Biochemist: The site on ADP-ribosylation factor-like protein 2-binding protein from Polyphaga mixes exposed hydrocarbon with many acidic side chains. How does a small helical binder cover the greasy parts without burying charges that prefer water?

The target sequence is: MCKNQSVINCDIVIGYIEEIIMDTTFVEILTSFMEKYWKHFDSDEENKLIYSDIFYSYQETIEKYIEKKLMEKIDNFSMKNFEEELIERRTELDGEIFEILATFSDFLEFKEMFLDYKRMKEGSSIDFSEDLLVKKCAPDTVQ

The starting 65-residue minibinder is: PTPRVRRFAQLMKTLYEVAKKGTSTIEALVFLAKMYFRIVMKYANEDEKKEIRRLYEEFLRAVLN

Structural biologist: The structures here are modelled, so every effect on binding is a prediction rather than a measurement. Replacements are always in the binder, and each mutant is compared with the template, the best design so far.

Biochemist: Does Q10->R/K34->A/N65->Q weaken or strengthen the association?

Structural biologist: Q10 rests on target M22, K34 grazes target D127 and D131, and N65 has no steady partner. The prediction is that it does neither, so the template stays. R10 adds a salt bridge to target E19 and A34 meets target F128, but binder V30 leaves target I126. These changes may cancel.

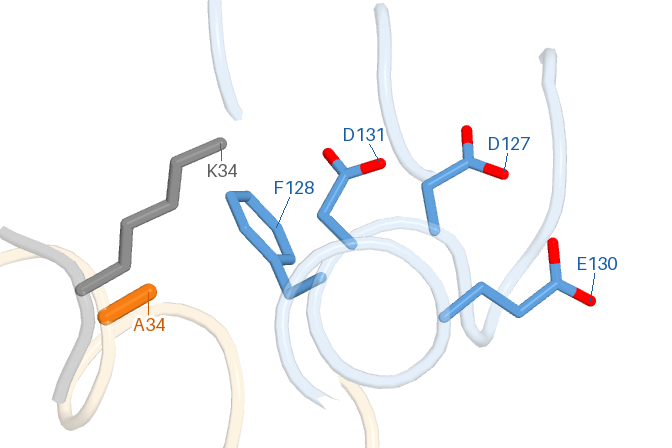
K34->A is shown near target D127, F128, E130 and D131, with the old side chain gray, the new one orange and the target's residues blue. These views use one predicted model apiece and draw its polar contacts as dashes; the text counts only contacts that most of the models share.

Biochemist: Does E17->K/V30->I/F37->W gain or lose affinity?

Structural biologist: E17 brushes target T24, V30 lies against target I126, and F37 makes no lasting contact. Predicted affinity is about conserved. K17 settles on target T24, I30 shifts to target F128, and W37 stays unengaged. Trading one hydrophobic partner for another probably adds little.

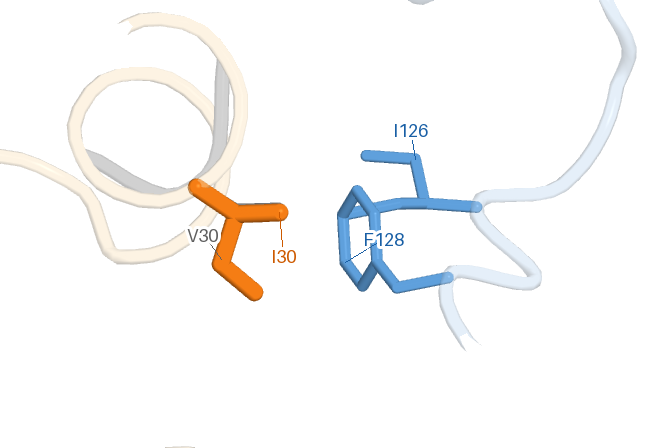
V30->I is shown with target I126 and F128.

Biochemist: What is the verdict on R7->K/V40->F/Y43->W: tighter, looser or the same?

Structural biologist: R7 pairs with target E18 and E96 and touches M22 and I97. V40 and Y43 lean on target E96, with Y43 also hydrogen-bonding to target E99 and the G95 backbone. Binding is predicted to be tighter, and this becomes the template. K7 bridges target E18 and D94, F40 covers E96, and W43 keeps the E99 bond but loses the backbone one. The larger rings may cover this stretch better, though no single replacement can be credited.

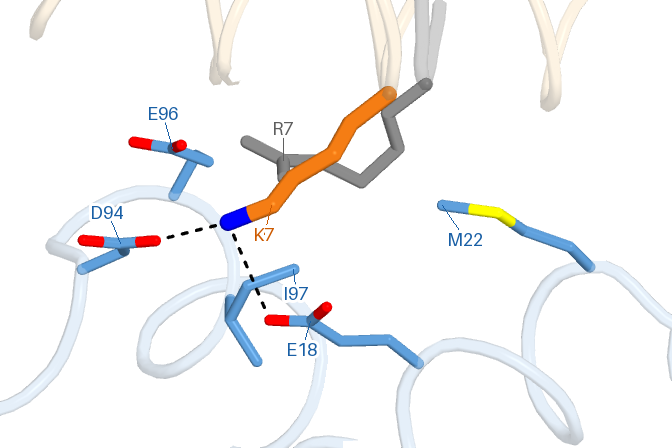
R7->K is shown among target E18, M22, D94, E96 and I97.

Biochemist: How does E17->P/E27->L/E46->M change binding?

Structural biologist: E17 skims target T24, E27 pairs with target K121 while sitting near the like-charged E35, and E46 has no steady partner. It erodes predicted binding severely. P17 touches target T24, L27 meets K121 without a salt bridge, and M46 grazes target P139. Binder loop residues T23 and S24 lose their hydrogen bonds to target E28 and T31. Proline lacks the amide hydrogen a helix needs, so it may distort helix 1 and displace that loop.

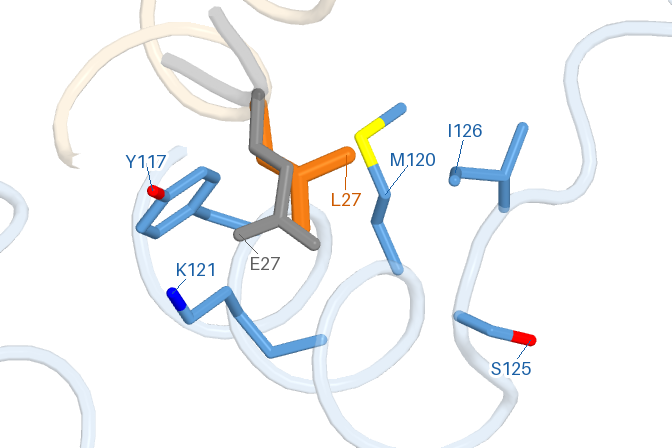
E27->L is shown beside target Y117, M120, K121 and I126.

Biochemist: Does E27->L/Y36->F/L60->Q weaken or strengthen the association?

Structural biologist: E27 has its bridge to target K121, Y36 touches target I100, and L60 contacts target F128 and L132. It does neither in the model. L27 lies along target M120, K121 and I126, F36 keeps I100, and Q60 disengages. Since L27 is tolerated here, the proline looks the likelier cause of the previous loss.

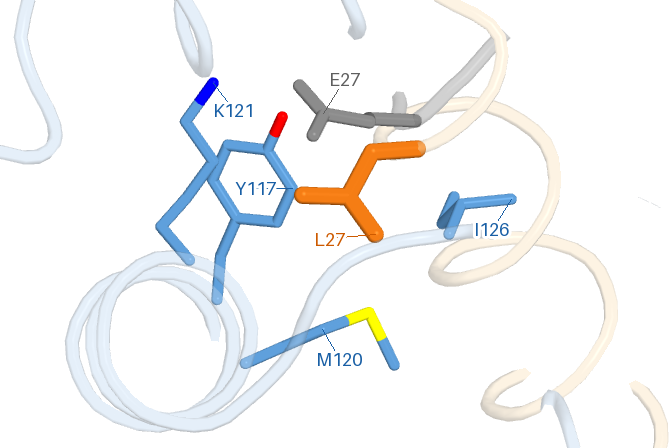
E27->L is shown with target Y117, M120, K121 and I126.

Biochemist: Does L15->Y/E27->A/K49->Y gain or lose affinity?

Structural biologist: L15 sits on target V27, E27 pairs with target K121, and K49 is outside the interface. It loses predicted affinity. Y15 still meets target V27, A27 hardly reaches the target, and Y49 finds no partner. The K121 bridge already looks dispensable, so tyrosine may fit poorly in leucine's place, or alanine may leave too little packing.

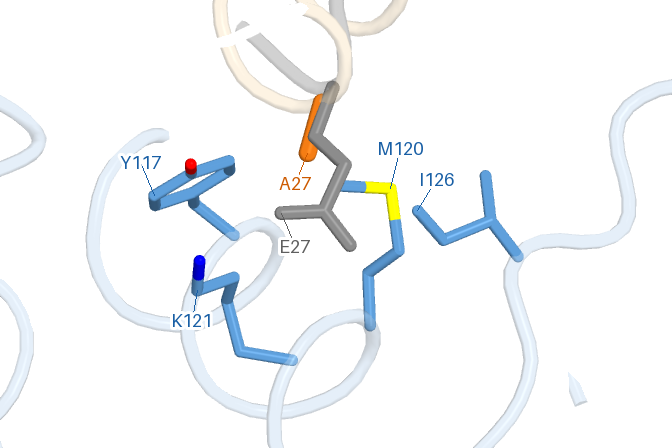
E27->A is shown near target Y117, M120, K121 and I126.

Biochemist: Is T14->W/R38->N/Y56->W tighter, looser or the same?

Structural biologist: T14 hydrogen-bonds to the backbone of target M22 and touches T24, while R38 and Y56 lack steady contacts in this template. The prediction is much looser binding. W14 touches target M22 without the hydrogen bond, W56 reaches target F128, and binder L32 leaves target M34. A bulky indole probably cannot stand in for threonine's closely placed hydroxyl.

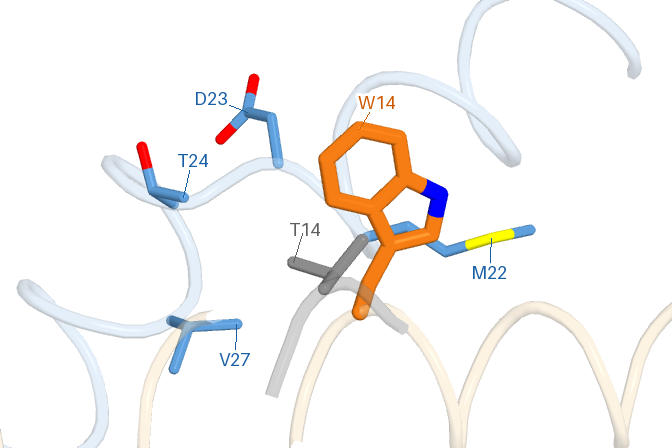
T14->W is shown with target M22, D23, T24 and V27.

Biochemist: What does V18->I/Y36->W/I39->L do to binding?

Structural biologist: V18 contacts target T24 and V27, Y36 meets target I100, and I39 spans target E96, E99 and I100. It leaves computed binding about as it is. I18 adds target E28 and W36 adds V27, whereas L39 keeps only E99. All remain hydrophobic, and they seem mainly to redistribute the packing.

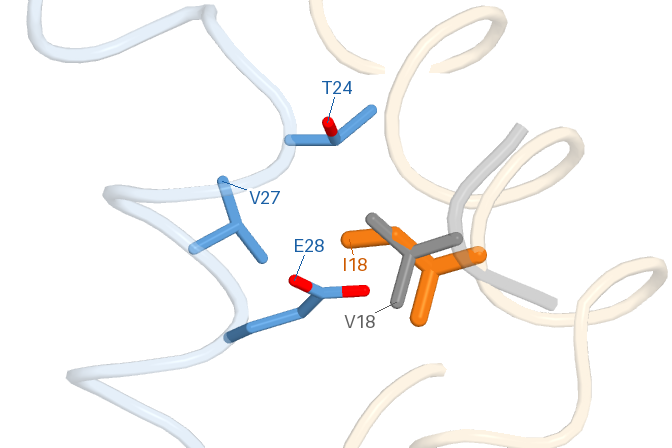
V18->I is shown beside target T24, V27 and E28.

Biochemist: Does L15->R/E57->Q/L64->G weaken or strengthen the association?

Structural biologist: L15 covers target V27, E57 grazes target L132, and L64 rests on target F128. It is predicted to weaken it. R15 stays against target V27, while Q57 and G64 make no steady contact. A charge beside valine may be costly, and both mutants replacing L15 suffer, though the packing lost at binder position 64 could contribute.

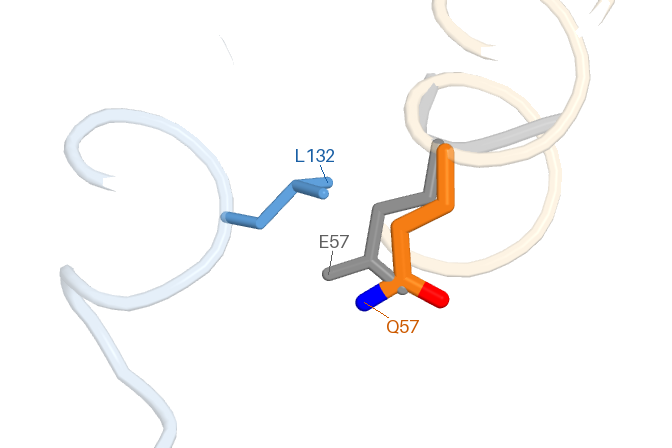
E57->Q is shown with target L132.

Biochemist: Does L11->T/F40->M/L60->V gain or lose affinity?

Structural biologist: L11 touches target M22, F40 covers target E96, and L60 meets target F128 and L132. Neither, as modelled affinity hardly moves. T11 only brushes M22, V60 falls out of contact, and M40 keeps E96. The two leucine contacts appear to contribute little, and methionine may substitute adequately for the ring.

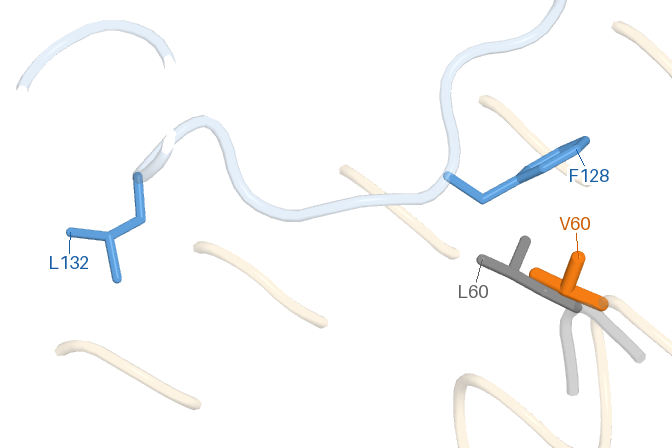
L60->V is shown near target F128 and L132.

Biochemist: What is the verdict on R4->Y/F40->I/L64->Y?

Structural biologist: R4 forms a salt bridge with target E96, F40 lies against that same glutamate, and L64 touches target F128. Predicted binding is about the same. Y4 and I40 both contact E96, and Y64 disengages. Losing the L64 contact seems tolerable, which points toward R15 in the earlier mutant carrying G64.

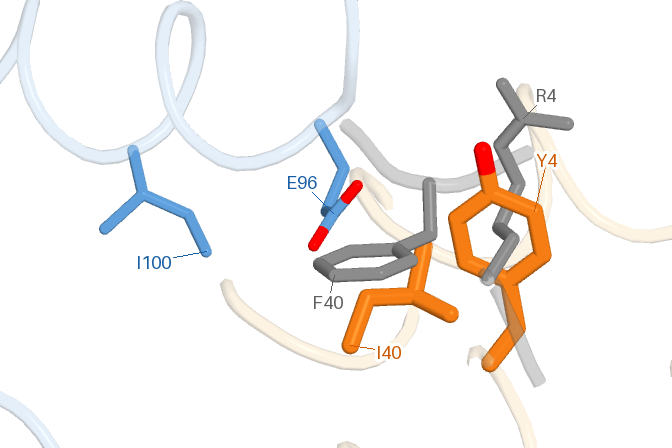
R4->Y/F40->I is shown with target E96 and I100.

Biochemist: How does E17->K/A28->P/L32->F change binding?

Structural biologist: E17 skims target T24. A28 touches target T31 and bonds through its backbone to Y117, and L32 nestles against target L30, T31 and M34. Expected binding is essentially unchanged. K17 meets target T24, P28 adds E35 and F32 adds M113, while binder T25 loses its bond to E35. Proline is probably tolerated because it sits near the start of helix 2, where an amide hydrogen matters less.

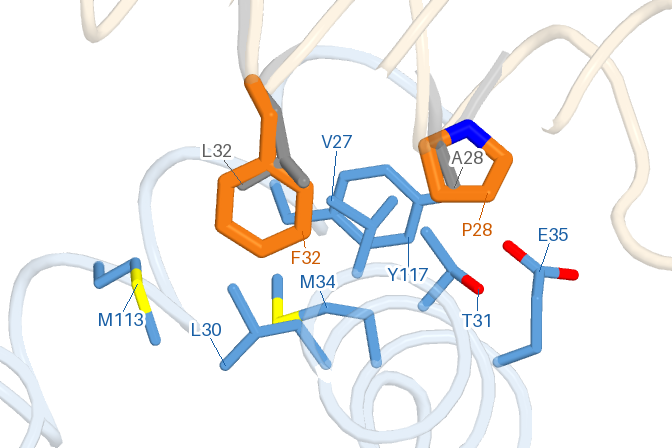
A28->P/L32->F is shown among target L30, T31, M34, E35, M113 and Y117.

Biochemist: Does L11->H/Y56->F/E57->L weaken or strengthen the association?

Structural biologist: L11 rests on target M22, Y56 has no steady partner, and E57 scarcely reaches target L132. It strengthens the predicted association and is carried forward as the template. H11 contacts target I21 and M22, F56 meets D131, and L57 lies on L132. Binder K34 also gains a hydrogen bond to the target D127 backbone, and binder R38 a salt bridge to target E130. A greasier, less acidic helix 3 may suit this acidic target loop, although H11 could share the credit.

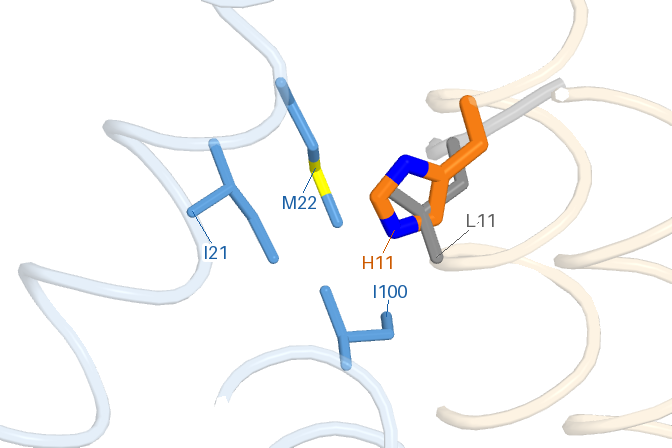
L11->H is shown with target I21, M22 and I100.

Biochemist: Does E27->R/L29->V/L32->G gain or lose affinity against that template?

Structural biologist: E27 now only grazes target Y117, M120 and K121, L29 brushes target V27 and T31, and L32 sits on target L30 and M34. It loses a great deal of predicted affinity. R27 bonds to the backbones of target M120 and K121, but V29 and G32 lack contacts, and binder A28 loses its bond to Y117. Glycine probably both uncovers the hydrophobic patch and loosens helix 2.

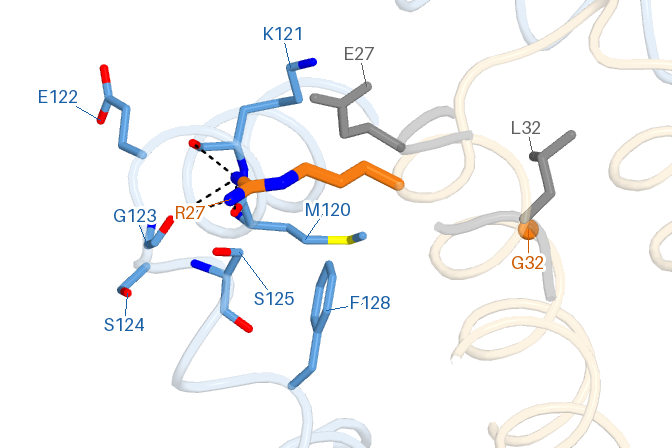
E27->R/L32->G is shown with target M120, K121 and F128.

Biochemist: Is L32->F/F56->M/L57->H tighter, looser or the same?

Structural biologist: L32 contacts target L30 and M34, F56 meets target D131, and L57 covers target L132. It is much the same in the prediction. F32 adds target T31 and M113, M56 takes over L132, and H57 just reaches V134. Phenylalanine again seems acceptable at binder position 32, and methionine may compensate for the departing L57.

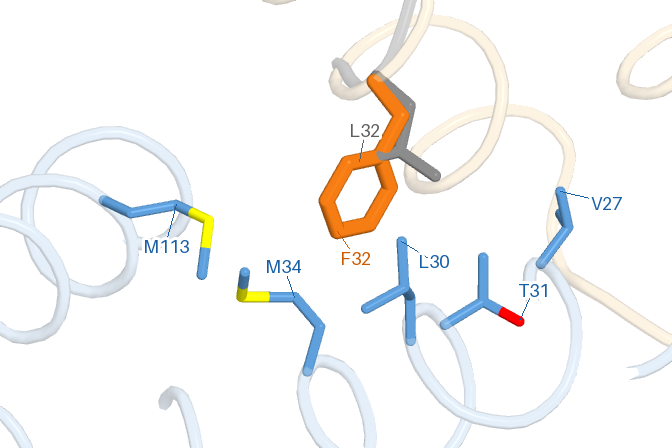
L32->F is shown among target V27, L30, T31, M34 and M113.

Biochemist: What does T14->Q/K34->N/F40->N do to binding?

Structural biologist: T14 bonds to the target M22 backbone, K34 engages target D127, F128 and D131, and F40 covers target E96. It erodes modelled binding. Q14 loses the hydrogen bond, N34 keeps D127 and F128 but drops the D131 salt bridge, and N40 hardly touches E96. Any of these could matter, though losing the T14 bond again accompanies a setback.

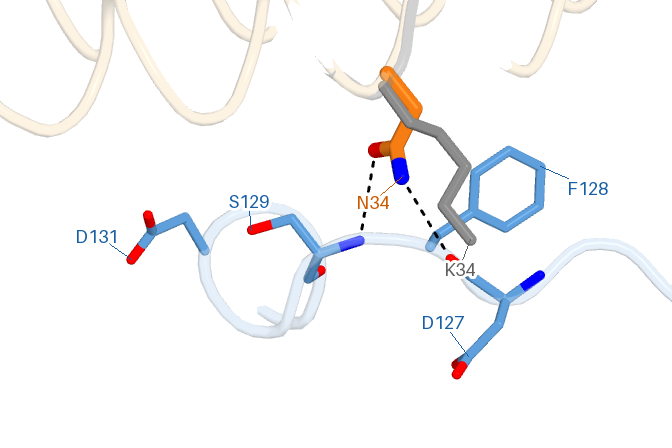
K34->N is shown beside target D127, F128, S129 and D131.

Biochemist: Does K7->H/E17->Q/Y36->R weaken or strengthen the association?

Structural biologist: K7 pairs with target E18 and touches M22, E17 grazes target T24, and Y36 rests on target I100. It is predicted to do neither. H7 gives up the salt bridge, Q17 remains marginal, and R36 keeps I100, presumably through its methylene chain. The lost bridge may be worth little because water competes for both charges.

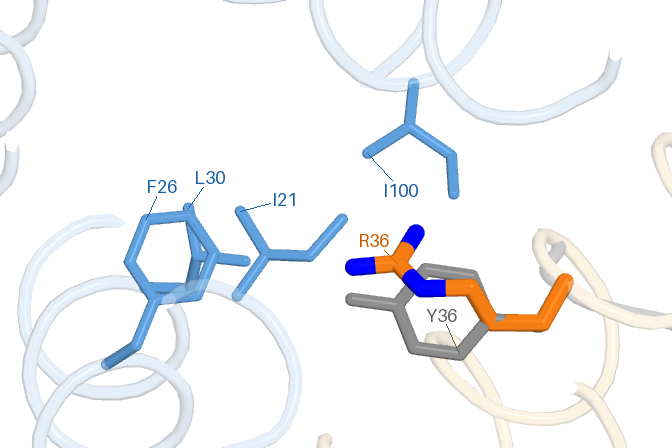
Y36->R is shown with target I21, F26, L30 and I100.

Biochemist: Does E17->P/V18->P/R53->E gain or lose affinity?

Structural biologist: E17 skims target T24, V18 contacts target T24 and V27, and R53 brushes target D131, L132 and L133. It loses computed affinity. E53 finds a salt bridge to target K136, but neither proline holds a contact, and binder K21 and T23 lose interactions with target E28. Again, proline probably disturbs helix 1 and the following loop.

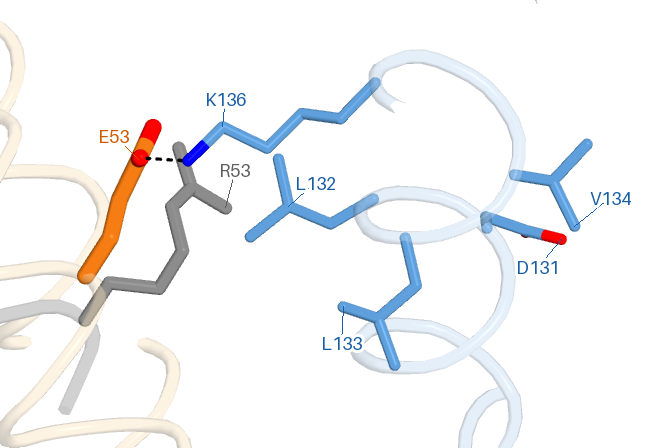
R53->E is shown near target D131, L132, L133, V134 and K136.

Biochemist: Which design comes out best overall?

Structural biologist: The template carrying R7->K/V40->F/Y43->W and L11->H/Y56->F/E57->L. It is predicted to bind better than the start, and its interface is modelled with confidence.

Its sequence is: PTPRVRKFAQHMKTLYEVAKKGTSTIEALVFLAKMYFRIFMKWANEDEKKEIRRLFLEFLRAVLN

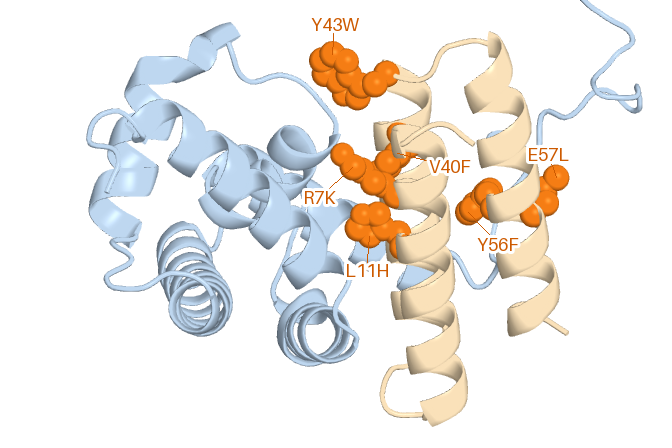
The whole final complex shows the target in pale blue and the binder in pale orange, with side chains that differ from the start as orange spheres.

Biochemist: So what does this target want from a binder?

Structural biologist: The replacements come in groups, so individual roles are inferences. On helix 1, the predictions favor threonine at 14 for its bond to the target M22 backbone, and aliphatic side chains at 15 and 18 against target V27. The binder loop, T23, S24 and T25, then offers hydroxyls to target E28, T31 and E35.

On helix 2, they favor leucine or phenylalanine at 32 over target L30 and M34. Binder F31 also contacts this patch, though no mutant tests it. Near target E96, they favor a sizeable hydrophobe at binder position 40, whether phenylalanine, methionine or isoleucine, alongside W43. The target loop from D127 to L132 appears to suit binder K34 and R38 against its acids, with nonpolar residues at 56 and 57.

They disfavor proline late in helix 1, glycine at 32, tyrosine or arginine at 15, tryptophan or glutamine at 14, and possibly a small polar residue at 40. An extra salt bridge at the edge is not expected to make up for disturbed helices or lost central packing.